# Substitutions in a nanobody directed at the LDLRAP1 PID domain

The target was the PID domain of human low density lipoprotein receptor adapter protein 1 (LDLRAP1).

Target sequence: LLEGMLFSLKYLGMTLVEQPKGEELSAAAIKRIVATAKASGKKLQKVTLKVSPRGIILTDNLTNQLIENVSIYRISYCTADKMHDKVFAYIAQSQHNQSLECHAFLCTKRKMAQAVTLTVAQAFKVAFEFWQVSKEEKEKRDKASQEGGDVLGAR

Starting nanobody, numbered sequentially: QVQLQESGGGLVQPGGSLRLSCAASGFTLELYIMSWVRQAPGEGREWVSSISQLEDFTYYADSVKGRFTIARDNVKNTLYLLMDSLKSDDTAVYYCAREDPDPGGGDNEYWGQGTQVTVSS

Computed backbone of the complex, before any changes:
């Protein structure tokens, strides 16, 4: 997981949402995205999602060009939709403003949508564990600087 | 404008309970790692608890595990610290903080003004 897991998906689109989390919220957003994609008639873009504790890296399958690098700290929700059970989606805060975006992807199978969702959830857990370690190390350094001494047996 | 305002502190007997609140404005609280930090008189700051923006993973310092609970209300944009079985060692000013997701890389932490908790017999 540290190196990341790769998933080949198709991008359905994005819509704005009013809240960072929620099954009903995401289901409504996915319904709107799917309807818009069907109405457009356009061929869906093939993409690769790399999921790691750093977040989601989205690249174009054909060109290998970076589409977006979404920090794990901007992602607030992910789901495999119950109605469109091949659809995976995530909600993330925009990098440049406070708007919330729901992005949806079409997987080849229901099991893939579920696997992507579980992998993102695991990435969240690992990212928070790394954050804890970094925070603990910073707190230890700050305390050692204040006390100026050997902490073994002290305090 | 990012603002954090703590409240709910006070004087309580050992074994008592308090609930601290931290009202956030200018940002959506549930999108950030949030912490409670305390500082006793003449002491350095002690990291008490954190809650992740994702899946509500939590951290508690060993000194408070099993006694304190961090929580948040996303509708009210408010962070809470539920403190039970209070001890004199818990006497401190309690601050809520919005954490930098990269604690080694930035100075983006925001702090409130603090609320005093005093536990005395």
């Amino acid at each position: 997981l540290l190196e990341g897991m790769l998933f080949s998906l198709k991008y359905l689109g994005m819509t704005l949402v009013e809240q960072p989390k929620g099954e009903e919220l995401s289901a409504a957003a996915i319904k709107r995205i799917v309807a818009t994609a069907k109405a457009s008639g356009k061929k869906l873009q093939k993409v690769t999602l790399k999921v790691s504790p750093r977040g989601i890296i989205l690249t174009d399958n054909l060109t290998n060009q970076l589409i977006e690098n979404v920090s794990i700290y901007r992602i607030s929700y992910c789901t495999a939709d119950k109605m469109h059970d091949k659809v995976f989606a995530y909600i993330a805060q925009s990098q440049h403003n406070q708007s919330l975006e729901c992005h949806a992807f079409l997987c080849t199978k229901r099991k893939m949508a579920q696997a992507v969702t579980l992998t993102v959830a695991q990435a969240f857990k690992v990212a928070f564990e790394f954050w804890q370690v970094s925070k603990e190390e910073k707190e230890k350094r700050d305390k050692a600087s204040q006390e100026g001494g050997d902490v073994l047996g002290a305090r | 404008q990012v603002q954090l305002q703590e409240s709910g502190g006070g004087l309580v007997q050992p074994g008592g309970s308090l609930r601290l609140s931290c009202a956030a404005s200018g940002f959506t609280l549930e999108l950030y790692i949030m912490s409670w930090v305390r500082q006793a008189p003449g002491e350095g700051r002690e990291w008490v608890s954190s809650i992740s923006q994702l899946e509500d993973f939590t951290y508690y310092a060993d000194s408070v595990k099993g006694r304190f609970t961090i929580a948040r209300d996303n509708v009210k944009n408010t962070l809470y610290l539920l403190m039970d079985s209070l001890k004199s060692d818990d006497t401190a000013v309690y601050y809520c903080a919005r954490e930098d997701p990269d604690p080694g890389g930035g100075d983006n932490e925001y702090w409130g003004q603090g609320t005093q908790v005093t536990v005395s017999s």

All structures and outcomes described here were predicted by computation, and none was checked by experiment.

## S52->M, Q53->W and L54->A

The CDR2 mutant S52->M, Q53->W, L54->A was predicted to bind far worse than the starting design, which remained the incumbent. Originally, S52 had rested on target F128 and L54 on target S76 and F124, while Q53 met target Y73 and made a backbone hydrogen bond to target K21. The mutant could not be placed reliably, leaving the cause unresolved.

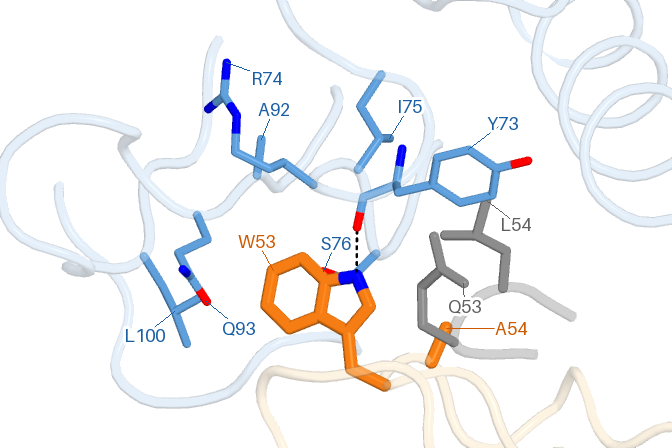
Q53->W and L54->A near target Y73, S76 and Q93, with old side chains gray, new ones orange and target residues blue. Only one of the repeated predictions is pictured each time, with dashes for its possible hydrogen bonds; the description keeps to bonds found in a majority of the models.

## L31->R, E99->W and D100->W

Combining L31->R in CDR1 with E99->W and D100->W in CDR3 was expected to reduce affinity. The nanobody adopted a different orientation. Position 31 left target P20, Q93 and L100 for F128, bringing arginine near the like charge of target K125. The salt bridge from E99 to target K135 disappeared, and both tryptophans lay by target K21. Poorer charge pairing may have contributed.

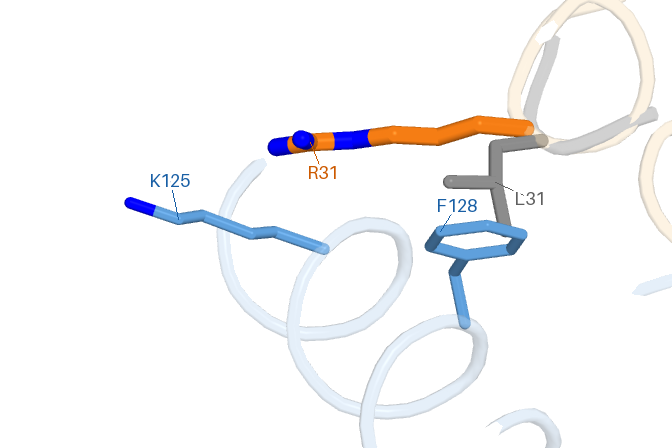
L31->R beside target K125 and F128, with the old binder superimposed on the new pose.

## Q53->Y, L54->M and P101->M

Predicted binding was essentially unchanged by Q53->Y and L54->M in CDR2 with P101->M in CDR3. Y53 added hydrogen bonds to the target backbone at I72 and Y73, M54 reached target I75, Y77 and V120, and M101 kept proline's contact with target Y73. Binder W47 and P103 lost contact with target W131, perhaps offsetting these gains. The incumbent stayed.

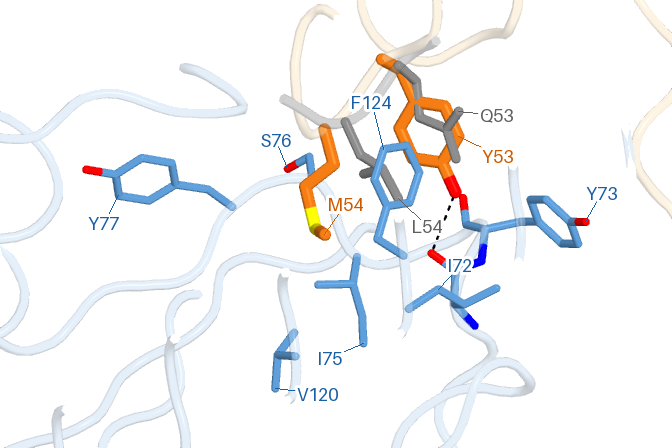
L54->M and Q53->Y among target I72, Y73, Y77 and F124.

## S52->T, L54->I and D107->W

With S52->T and L54->I in CDR2 and D107->W in CDR3, predicted binding was improved, and this mutant became the incumbent. T52 lay against target F124, where serine had met F128, and I54 preserved the packing on target S76 and F124. D107 had made no lasting contact, whereas W107 engaged target Y73 and W131. Covering those aromatic rings plausibly helped, although the substitutions were not assessed separately.

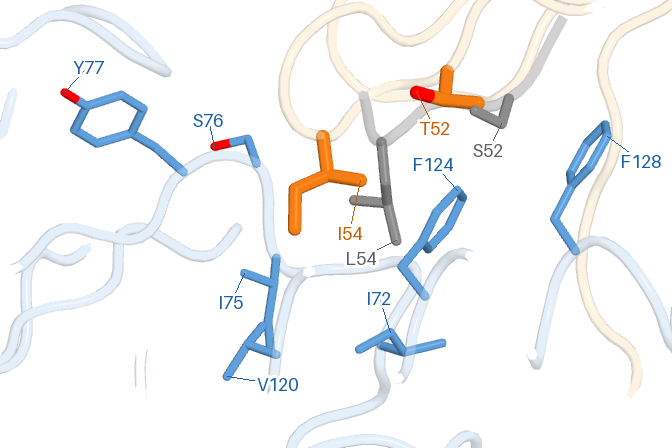
L54->I and S52->T with target S76, F124 and F128.

## S50->I, D56->Q and E109->Y

Together, S50->I and D56->Q in CDR2 and E109->Y in CDR3 were expected to reduce affinity greatly. In the incumbent, S50 touched target F128, while D56 and E109 formed salt bridges with target K21 and K135, respectively. No dependable complex emerged, possibly because neutral replacements could not sustain those ion pairs or isoleucine crowded the serine's site.

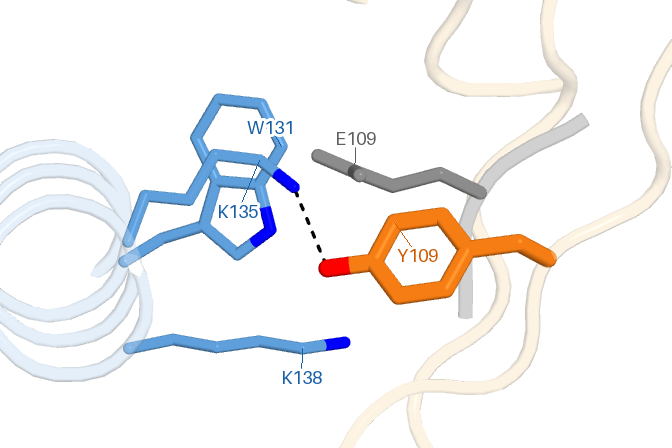
E109->Y near target W131, K135 and K138.

## W107->L

The single CDR3 mutant W107->L was predicted to bind better and replaced the incumbent. Leucine covered target Y73 and W131 as tryptophan had, and binder Q53 gained contact with target S76. An aromatic ring was thus unnecessary here; in this version of the loop, a smaller hydrophobic group may have let the interface settle more closely.

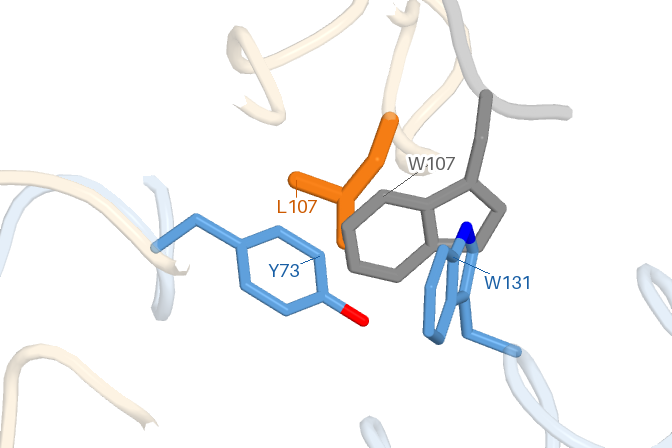
W107->L beside target Y73 and W131.

## T52->K, Q53->V and Y59->I

Predicted binding was sharply reduced by T52->K, Q53->V and Y59->I in CDR2. In the incumbent, T52 sat against target F124 and F128, Y59 also met target F128, and Q53 hydrogen-bonded to the target backbone at I72, Y73 and I75. The mutant's placement was uncertain, but valine has no side-chain hydrogen-bonding group, and lysine would introduce length and charge at a nonpolar patch.

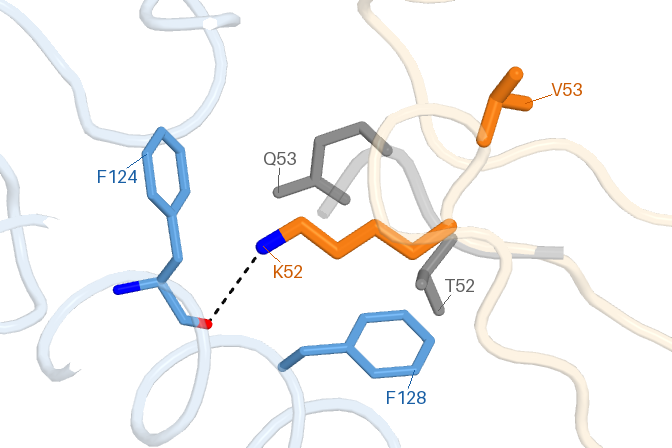
Q53->V and T52->K near target F124 and F128, with the old binder overlaid on the new pose.

## Q53->W, I54->S and E55->G

The CDR2 mutant Q53->W, I54->S, E55->G was predicted to bind much worse. It replaced the glutamine that bonded to the target backbone, the isoleucine lying on target S76 and F124, and a glutamate that only grazed target K21. Lost hydrophobic packing and a looser loop were possible causes, though no trustworthy structure supported either.

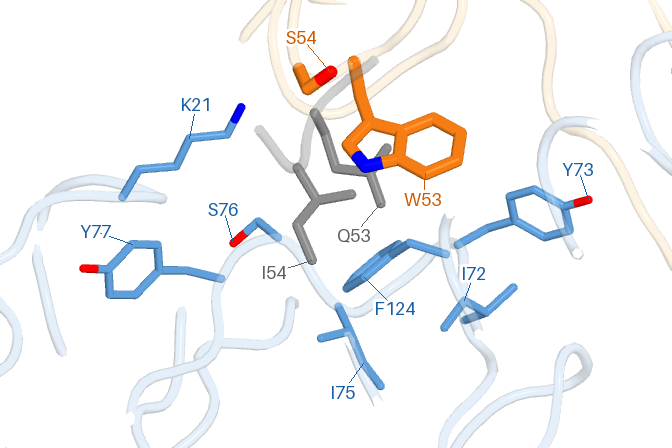
Q53->W and I54->S among target K21, Y73, S76 and F124.

## T52->L, G105->I and G106->T

Introducing T52->L in CDR2 with G105->I and G106->T in CDR3 was expected to reduce affinity severely. No binding mode was well defined. Leucine may have fitted poorly in threonine's place against target F124 and F128. The glycines had merely brushed target Y73, but their branched replacements could have restricted the loop's shape.

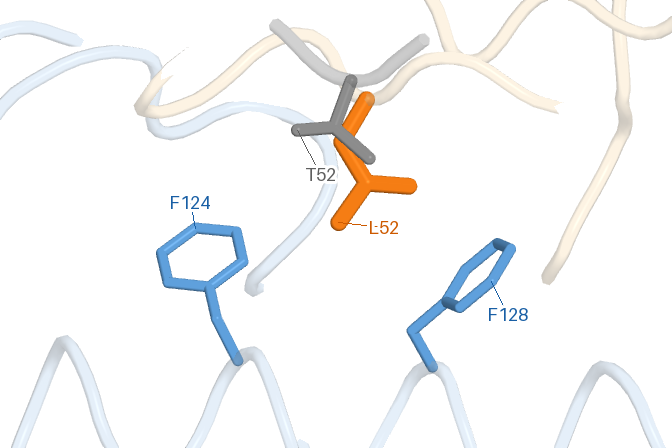
T52->L beside target F124 and F128.

## Q53->W, I54->A and L107->P

Predicted binding was reduced by Q53->W and I54->A in CDR2 with L107->P in CDR3. In a shifted complex, W53 retained hydrogen bonds to the target backbone at I72 and I75, and A54 still touched target S76 and F124. P107, however, lost leucine's packing on target Y73 and W131. That loss and alanine's smaller surface probably outweighed anything tryptophan added.

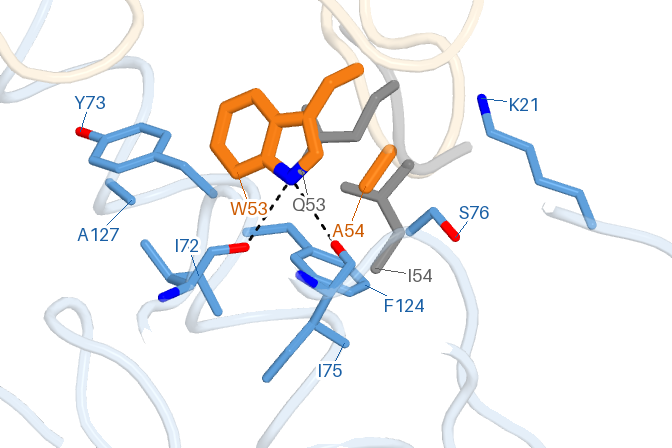
Q53->W and I54->A with target I72, I75, S76 and F124.

## I54->Y, E99->L and E109->Q

The mutant carrying I54->Y in CDR2 and E99->L and E109->Q in CDR3 was predicted to bind far worse. Both glutamates had paired with target K135, and E99 also lay on target W131. Removing their charges was a plausible cause, but without a reliable complex, crowding by tyrosine near target S76 and F124 could not be excluded.

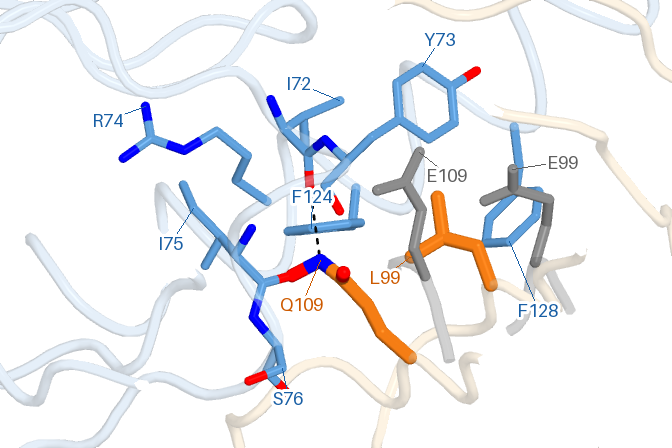
E109->Q and E99->L near target Y73, F124 and F128, with the old binder superimposed on the new pose.

## T52->S, E99->D and L107->D

After T52->S in CDR2 and E99->D and L107->D in CDR3, predicted binding was greatly reduced. The mutant found no convincing orientation. Both S52 and D107 had been present in the starting complex, which cast suspicion on D99, perhaps too short to reach target K135. Removing leucine from target Y73 and W131 probably also carried a cost.

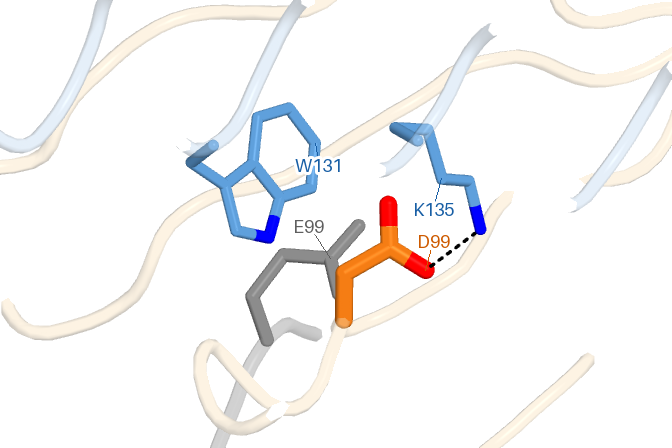
E99->D beside target W131 and K135.

## T52->I, Q53->W and E55->G

The CDR2 substitutions T52->I, Q53->W and E55->G were expected to reduce affinity drastically. The new contacts could not be established. W53 had been accommodated once, with T52 and E55 intact, so extra bulk against target F124 and F128, or added flexibility from glycine, may have mattered.

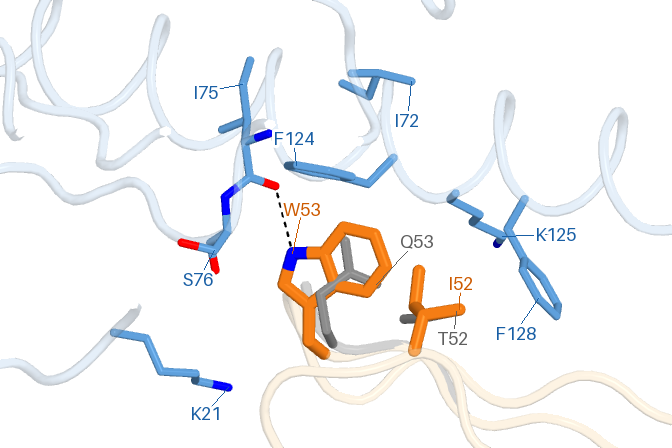
Q53->W and T52->I near target K21, F124 and F128, with the old binder overlaid on the new pose.

## Y59->W

The single CDR2 mutant Y59->W was predicted to bind far worse. Tryptophan kept tyrosine's contact with target F128, reached target E129 and hydrogen-bonded to target Q132. Meanwhile, binder I33 lost target F124 and F128, and binder S50 also parted from F128. The larger ring apparently gained peripheral contacts at the expense of central packing.

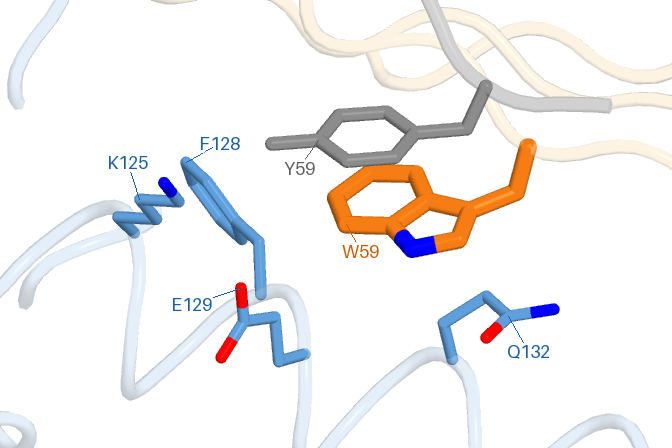
Y59->W with target K125, F128, E129 and Q132.

## S50->Y

On its own, S50->Y in CDR2 strongly reduced predicted binding. Tyrosine extended beyond target F128 to W131 and Q132, but the nanobody shifted, and its I33 again separated from target F124 and F128. A small residue here seemed to permit a closer approach to the target helix.

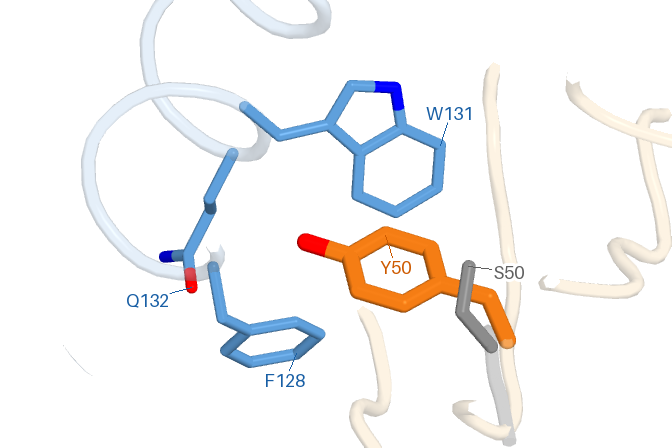
S50->Y beside target F128, W131 and Q132.

## P101->I, G104->D and L107->W

The CDR3 mutant P101->I, G104->D, L107->W was predicted to bind far better and became the incumbent. I101 spanned target Y73 and W131, where proline had met Y73 and R74. D104 formed a salt bridge with target R54, whereas glycine had lacked a steady partner, and binder P103 gained target R54 and S71.

W107 lay along target W131, S134, K135 and K138, leaving leucine's contact with Y73 behind. Since leucine had earlier outperformed tryptophan, the preference at this position probably depended on the surrounding loop. No substitution could be credited alone.

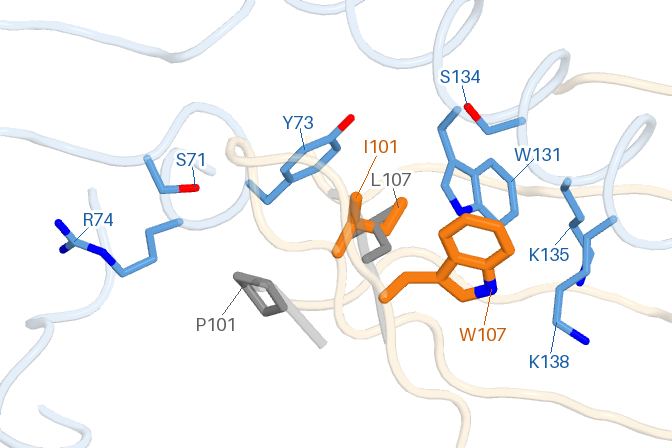
L107->W and P101->I among target Y73, W131, S134, K135 and K138.

## The resulting design and the target's preferences

This last mutant was the best overall and was predicted to bind far better than the start. It carried S52->T, L54->I, P101->I, G104->D and D107->W.

Final sequence: QVQLQESGGGLVQPGGSLRLSCAASGFTLELYIMSWVRQAPGEGREWVSSITQIEDFTYYADSVKGRFTIARDNVKNTLYLLMDSLKSDDTAVYYCAREDIDPDGGWNEYWGQGTQVTVSS

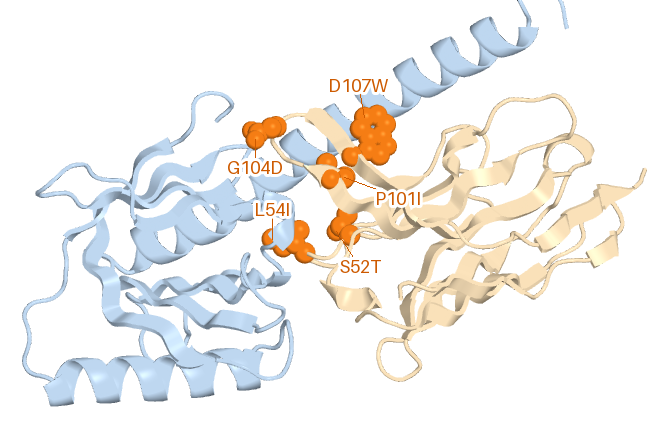
The final complex, with the target pale blue, the binder pale orange and side chains that differ from the start as orange spheres.

The predictions favored close packing over the target's aromatic residues. Binder I33, S50, T52, I54, F57 and Y59 covered the patch formed by target F124 and F128, while hydrophobic side chains at binder positions 101 and 107 covered that formed by target Y73 and W131. Binder Q53 supplied hydrogen bonds to the target backbone. Around this core, acidic binder residues met basic target residues: E30 and D56 paired with K21, D104 with R54, and E109 with K135. Glutamate was also retained at binder position 99, against target W131.

The clearest changes to avoid were tyrosine at binder position 50 and tryptophan at 59, each of which added local contacts yet greatly reduced predicted affinity. Less certainly, because the substitutions came in combinations, the predictions disfavored residues larger than threonine at 52, tryptophan at 53, very small residues at 54, proline or aspartate at 107, and neutralizing the acids at 56, 99 and 109.